The target was a helix-turn-helix protein from Pseudonocardiaceae.

Target sequence: MIGNCQSLLGAPYPGRVSDDPRPPRRAASPVELEALGSAVRLRIIRLTYQRPLTNKEIAERLDKDPATTLHHVRKLVTAGFLEPQPARRGNRGAKEIPYVSTGLSWSLRYDNEERVDLTEAMLQAYLAEVAGTDLGELHQTRLVVQVDEDDKSEFMRRLGSLLDEYQNRPLKAGAERTAIYVAWYPGE

Starting binder sequence: DEEMIKRMEDLVDSFNISKKSKDKIHTAVEIIRLNIKHGKEKGKKQLTFGLLALAVAFFFQFYRAEKKGDKEEYENLLKLEEKLTDVLKENN

Backbone model:
Amino acid sequence: MIGNCQSLLGAPYPGRVSDDPRPPRRAASPVELEALGSAVRLRIIRLTYQRPLTNKEIAERLDKDPATTLHHVRKLVTAGFLEPQPARRGNRGAKEIPYVSTGLSWSLRYDNEERVDLTEAMLQAYLAEVAGTDLGELHQTRLVVQVDEDDKSEFMRRLGSLLDEYQNRPLKAGAERTAIYVAWYPGE
Amino acid sequence: DEEMIKRMEDLVDSFNISKKSKDKIHTAVEIIRLNIKHGKEKGKKQLTFGLLALAVAFFFQFYRAEKKGDKEEYENLLKLEEKLTDVLKENN
């Protein structure tokens, strides 16, 4: 899951009412934006999507100490991006609480004036994630288009619908997870 | 490798720059650590994404410092970038 996978698709269309049948997203609050302004927290949201993980397991995947990780987990729980799950059985004194991402980051709209912090966090999260992959496994595409506003709106609507479909697709046991990052910006 | 990372972390902490700048640059140093760890596991030296992460972090801190008109922050960021570059060159 992408921590801010709707920012490009959820951006306000210039002066237009969207024909997109999807429900309007509410604007992220200042608390929610602050919580998402960290590469580590965006990675935690993705790691825990449809995959309950304890703080220890999150820390191991991030290669970070559990105390630092717990600070981030608590911040995400407070902001509504993570939800604690029923404790797992261990020794009587060794309760482990798994966390799962709530999907809230997919449900929010991210307005332009708050984008610098979120843009930085998203780029740093991407770089952290690909730093752990081989370059041969990285698939990249570059495209520039010159279309009118109606075509541009139609493209954004169709892309948004496709992403929503896969975000909501049931987990398939045994399948590899695929991380996707999409950026849309003025061309030359 | 671990010694280089420690030196970079100490260097960031020692500079008179904002807490936000320190936090964001530390994130980039951590990405360098992850990049080195992955490279060792694959028997390859891969620093491309770590070095890009450092450049990205400084871009945003320069951007913020310039927007605020904080010339002291901007100048201190320039000095830190130079010193971190020196550390990377020494361990090349």
């Amino acid at each position: 899951m992408i921590g801010n996978c709707q920012s490009l698709l959820g951006a306000p269309y210039p002066g237009r009412v969207s024909d997109d049948p999807r429900p309007p997203r509410r604007a992220a609050s200042p608390v929610e934006l602050e919580a998402l302004g960290s590469a580590v927290r965006l990675r935690i949201i993705r790691l825990t999507y449809q995959r309950p993980l304890t703080n220890k397991e999150i820390a191991e995947r991030l290669d970070k100490d559990p105390a630092t990780t717990l600070h981030h987990v608590r911040k995400l729980v407070t902001a509504g991006f993570l939800e604690p799950q029923p404790a797992r059985r261990g020794n009587r004194g060794a309760k482990e609480i798994p966390y799962v991402s709530t999907g809230l980051s997919w449900s929010l709209r991210y307005d332009n004036e708050e984008r610098v912090d979120l843009t930085e966090a998203m780029l740093q999260a991407y770089l952290a994630e690909v730093a752990g992959t081989d370059l041969g496994e990285l698939h990249q595409t570059r495209l520039v288009v010159q279309v009118d506003e109606d075509d541009k709106s139609e493209f954004m609507r169709r892309l948004g619908s496709l992403l929503d479909e896969y975000q909501n697709r049931p987990l398939k046991a045994g399948a590899e997870r695929t991380a996707i990052y999409v950026a849309w910006y003025p061309g030359e | 490798d671990e010694e280089m990372i420690k030196r970079m972390e100490d260097l960031v902490d020692s500079f008179n720059i904002s807490k936000k700048s320190k936090d964001k640059i530390h994130t980039a140093v951590e990405i360098i650590r992850l990049n080195i760890k992955h490279g060792k596991e694959k028997g390859k030296k891969q620093l491309t994404f770590g070095l890009l992460a450092l450049a990205v972090a400084f871009f945003f801190q320069f951007y913020r410092a310039e927007k605020k008109g904080d010339k002291e922050e901007y100048e201190n960021l320039l000095k830190l970038e130079e010193k971190l570059t020196d550390v990377l060159k020494e361990n090349n």

All structures and binding outcomes described here were computed rather than measured.

## Variant 1: F49I

The change F49I left predicted binding essentially unchanged. In helix 3 of the binder, F49 had packed against target residues L127, V130, A131, L135 and L138, and isoleucine reached all but L138. Binder H38 also lost its hydrogen bond to target D134. This hydrophobic patch apparently did not require an aromatic ring. The starting design remained the incumbent.

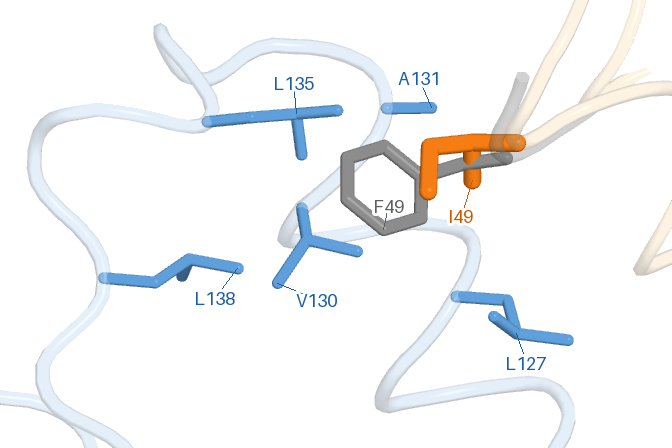
F49I near target L127, V130, A131, L135 and L138, with the old side chain in gray, the new one in orange and target residues in blue. Each close-up shows one of several predicted models, with close polar atoms joined by dashes; the description keeps to bonds found in a majority of the models.

## Variant 2: R64N

With R64N, the modelled interface deteriorated. Binder R64, in helix 3, had formed salt bridges with target D117 and E120. The variant could not be placed reliably on the target, but asparagine is short and neutral, and probably could not replace the arginine at this acidic site.

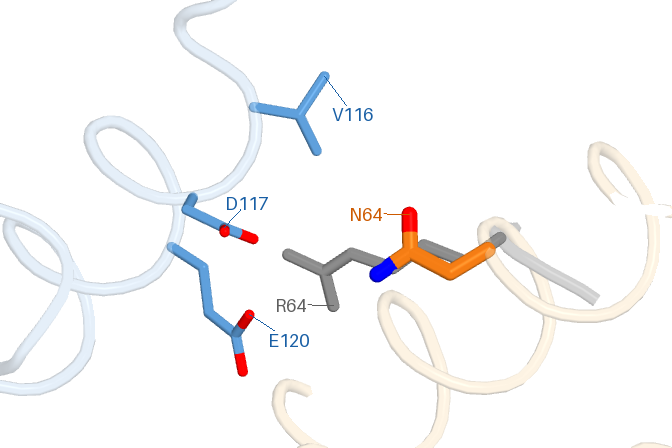
R64N beside target V116, D117 and E120.

## Variant 3: Q46R

Q46R was predicted to destabilize the complex and was not retained. From a binder loop, Q46 had hydrogen-bonded to the backbone of target T133. Arginine can also donate hydrogen bonds, but its length or charge may have suited the site poorly. No dependable model emerged to test this idea.

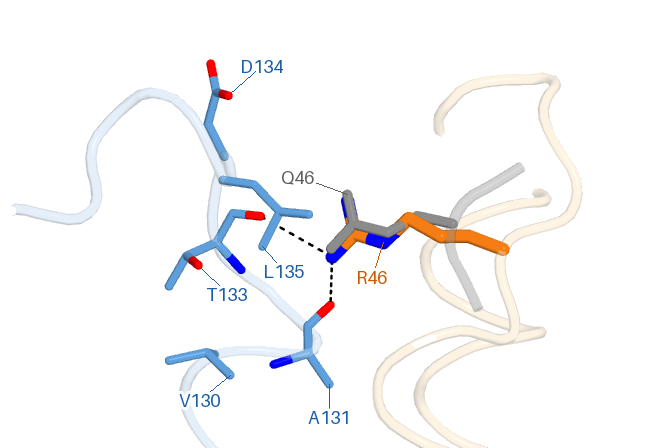
Q46R with target V130, A131, T133, D134 and L135.

## Variant 4: H38V

Predicted binding was about the same after H38V, so the incumbent stood. In binder helix 2, H38 had packed against target G132 and T133 and hydrogen-bonded to their backbone and to D134. Valine kept only the packing on G132. Binder L34 replaced N35 against target A131, while binder F49 lost contact with target L127 and L138. The histidine's polar contacts therefore seemed dispensable.

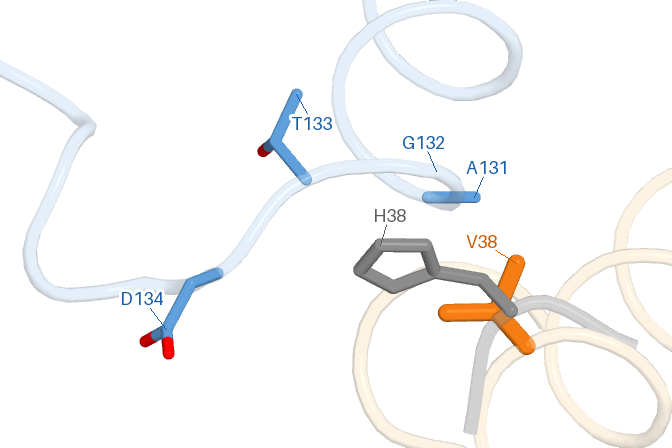
H38V beside target A131, G132, T133 and D134.

## Variant 5: H38R and F60L

Together, H38R and F60L reduced predicted binding, leaving no trustworthy arrangement of the chains. Binder H38 had engaged the target loop around T133, while F60, in helix 3, had lain against target V116, T119, E120 and L123. Leucine may have covered that surface less fully, or arginine may have fitted poorly beside the loop. Their effects could not be separated.

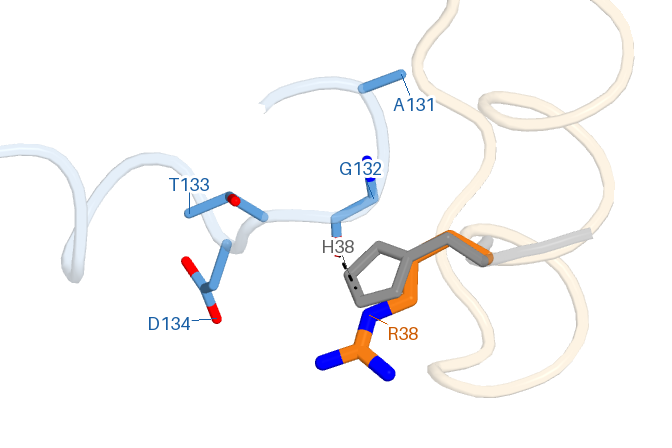
H38R with target A131, G132, T133 and D134.

## Variant 6: A28L and K42L

The pair A28L and K42L, both in binder helix 2, was expected to reduce affinity and was dropped. A28 had only grazed target Q124, whereas K42 had packed against target D134 and formed a salt bridge with it. The variant's binding mode was uncertain, and either added bulk at position 28 or lost charge at position 42 could have been responsible.

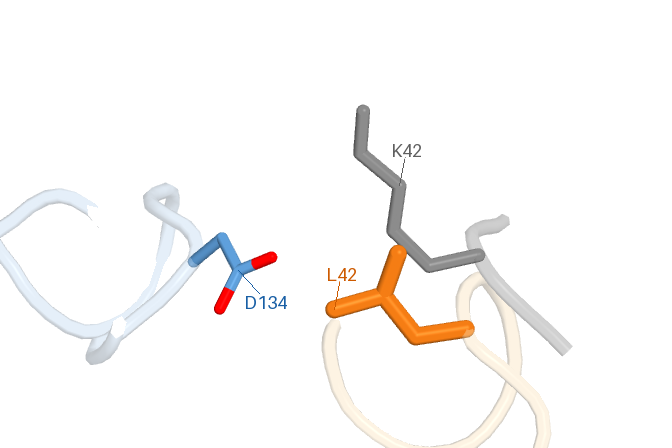
K42L beside target D134.

## Variant 7: E30D

E30D improved predicted binding and became the incumbent. Both glutamate and aspartate at this helix 2 position formed a salt bridge with target K64, and elsewhere binder F49 lost its packing on target L127. The shorter acid may have held the charge pair with less flexibility, but the contacts themselves did not explain the gain.

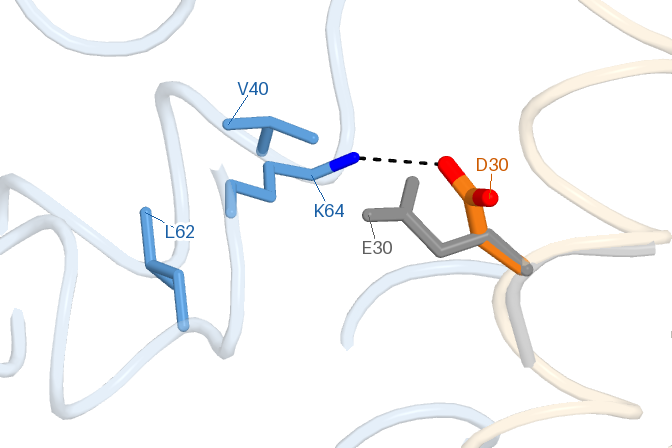
E30D among target V40, L62 and K64.

## Variant 8: R33Y

Adding R33Y made no appreciable difference to the modelled interface, and the change was not kept. In binder helix 2, arginine and tyrosine alike made only marginal contact with target D63. This peripheral placement may explain why a positive charge could be removed so near an acid.

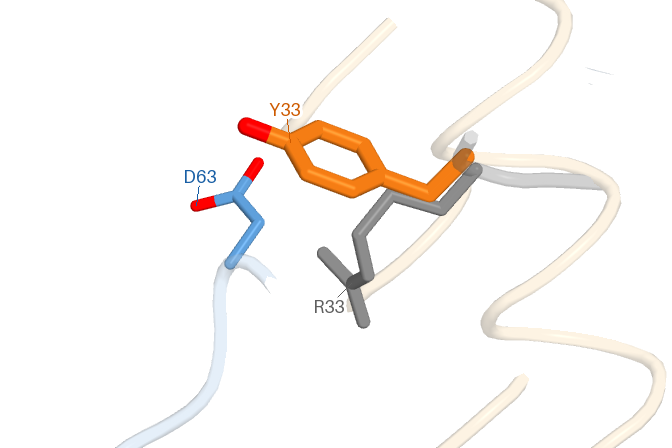
R33Y near target D63.

## Variant 9: Q46R and F49Y

Combining Q46R with F49Y was predicted to destabilize the complex severely, and no credible pose was found. In the incumbent, binder Q46 had lightly brushed target L135, and F49 had packed against target V130, A131 and L135. Tyrosine may have forced a hydroxyl into this nonpolar patch. However, Q46R had already been unfavorable alone, so the loss could not be assigned to tyrosine.

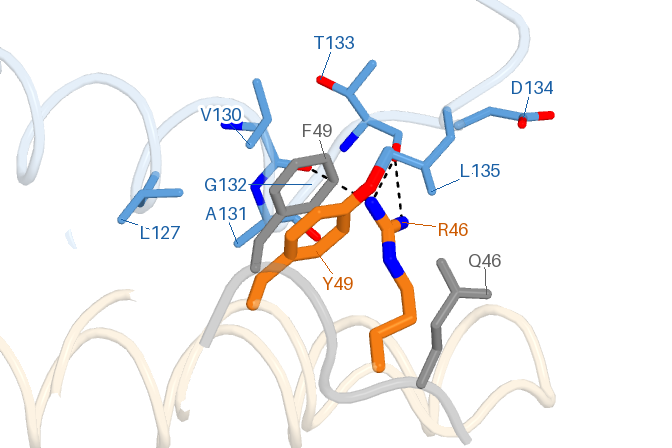
F49Y and Q46R with target L127, V130, A131, G132, T133, D134 and L135.

## Variant 10: A28L

On its own, A28L sharply reduced predicted binding. The binder's alanine had made only slight contact with target Q124, and the leucine variant could not be positioned with confidence. A plausible reading is that there was room only for a small side chain, and that leucine crowded either the target or the binder's own helices. Such crowding could also have contributed to the outcome of variant 6.

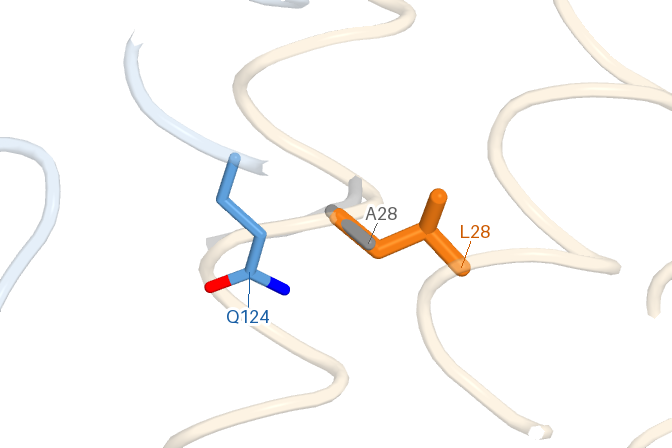
A28L beside target Q124.

## Variant 11: K24L and T27G

The modelled interface deteriorated when K24L and T27G were introduced into binder helix 2. In the incumbent, K24 had hydrogen-bonded to the backbone of target G37 and packed on E120, while T27 had just skimmed target A39 and Q124. The new contacts could not be established. Leucine removed a positive charge near an acid, and glycine tends to weaken helices, so either may have been harmful.

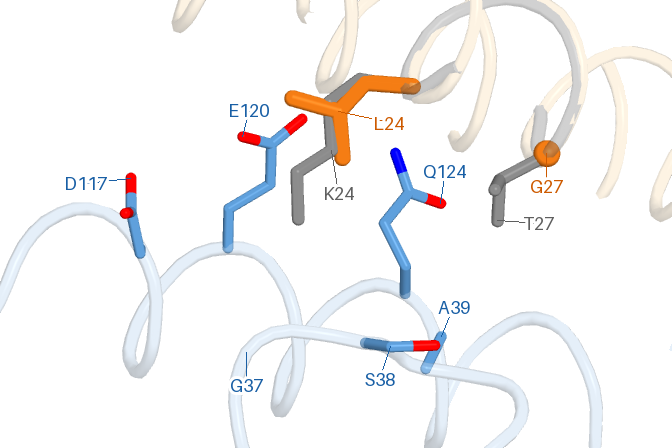
K24L and T27G with target G37, S38, A39, D117, E120 and Q124.

## Variant 12: K24R and F49I

K24R together with F49I was expected to enhance affinity substantially, and this variant became the incumbent. Binder R24 kept the lysine's packing on target E120 and exchanged the hydrogen bond to target G37 for salt bridges with D117 and E120, while binder K20 lost its salt bridge to D117. Binder I49 retained target V130, A131 and L135 and restored contact with L127. Binder V56 also gained packing on target Q124.

Arginine's broad guanidinium group is well suited to spanning neighboring carboxylates, which offers one explanation. Yet K24R was never tested alone, and F49I had been neutral only before E30D was adopted, so the gain belonged to the pair.

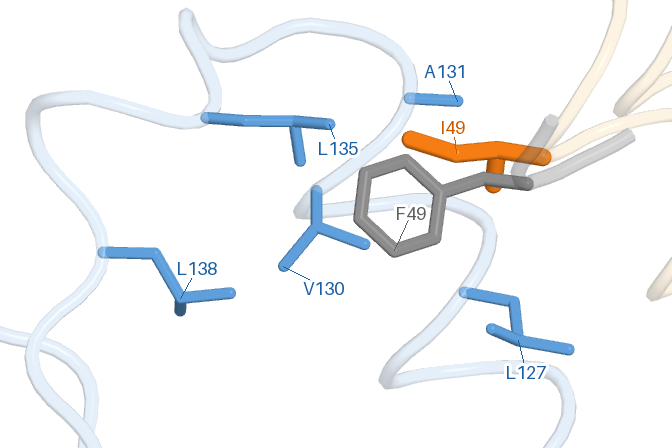
F49I against target L127, V130, A131, L135 and L138.

## Variant 13: L52Q

Predicted binding improved with L52Q, which was carried forward. In binder helix 3, L52 had packed on target L127, whereas glutamine scarcely reached it. The contacts did not account for the improvement, although a polar side chain might suit a partly exposed position at the edge of the hydrophobic patch.

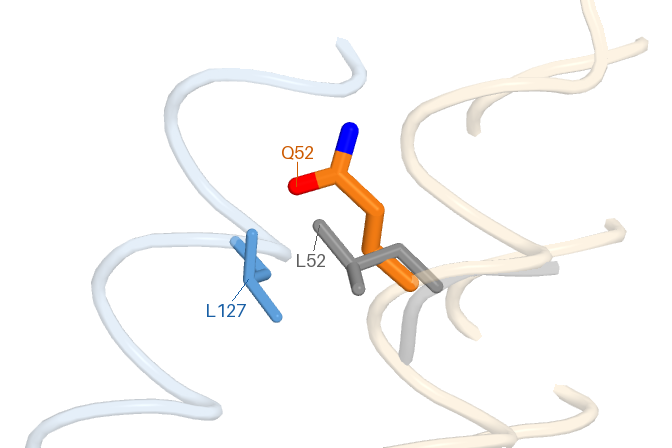
L52Q beside target L127.

## Variant 14: V56I

V56I was predicted to destabilize the complex, and valine was kept. In binder helix 3, V56 had packed against target L123 and Q124. Isoleucine, though larger, made only glancing contact with these and with L127, and binder I49 lost its packing on target L135. The extra methylene may have disturbed the close fit between the helices.

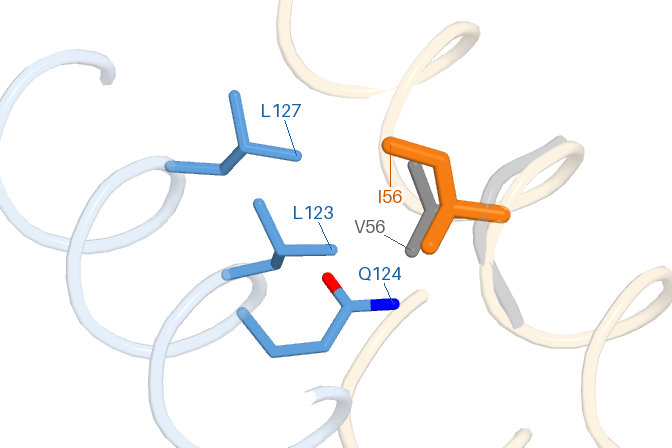
V56I with target L123, Q124 and L127.

## Variant 15: Y63F

Y63F left predicted binding much as it was, and the incumbent was retained. Both rings packed against target V116 from binder helix 3, suggesting that the tyrosine hydroxyl contributed little.

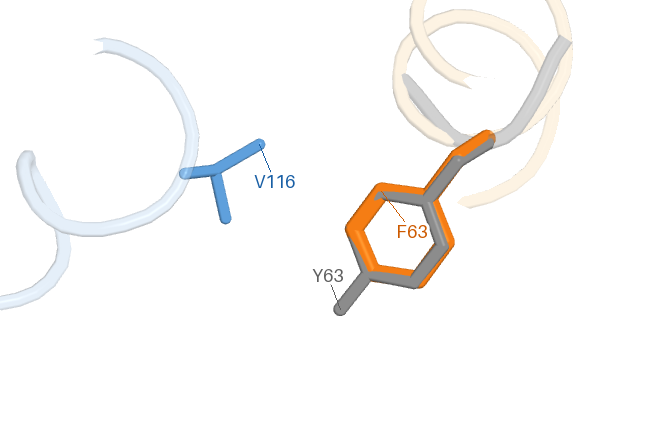
Y63F against target V116.

## What the predictions favor

The best design was variant 13, which carried K24R, E30D, F49I and L52Q. Its interface was modelled with confidence, and its predicted binding was greatly improved over the start.

Final binder sequence: DEEMIKRMEDLVDSFNISKKSKDRIHTAVDIIRLNIKHGKEKGKKQLTIGLQALAVAFFFQFYRAEKKGDKEEYENLLKLEEKLTDVLKENN

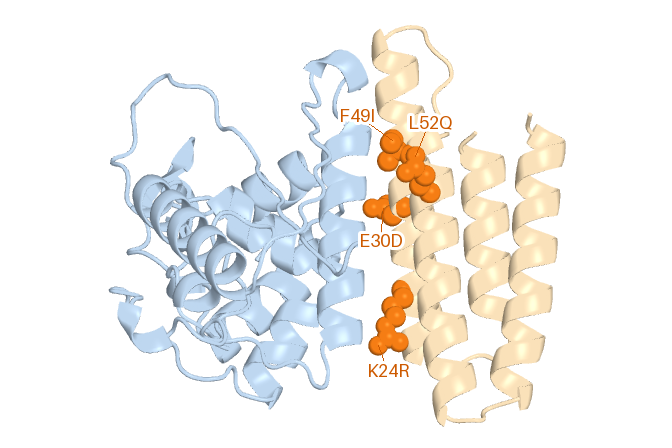
The whole final complex, with the target in pale blue, the binder in pale orange and side chains that differ from the start as orange spheres.

The predictions favored a close-fitting, largely nonpolar face against the target helix running from V116 to G132. Binder I31, I49, A53, V56 and F60 supplied it, with an aromatic residue at position 63 covering target V116. Position 49 accepted isoleucine or phenylalanine, position 56 preferred valine to isoleucine, and position 52 did better with glutamine than with leucine.

Complementary charges flanked this face. The best model placed binder R24 and R64 against target D117 and E120, with binder Q61 also hydrogen-bonding to E120. Binder D30 paired with target K64, and binder K37 and R33 with target D63, although R33 had proved replaceable earlier, as had the polar contacts of binder H38.

The predictions argued against enlarging binder A28 or V56, placing arginine at position 46, and giving up the long, positive side chain at position 64. K24L, T27G, H38R, K42L, F49Y and F60L appeared only in unfavorable pairs, so they warrant caution, though their individual effects remained unknown.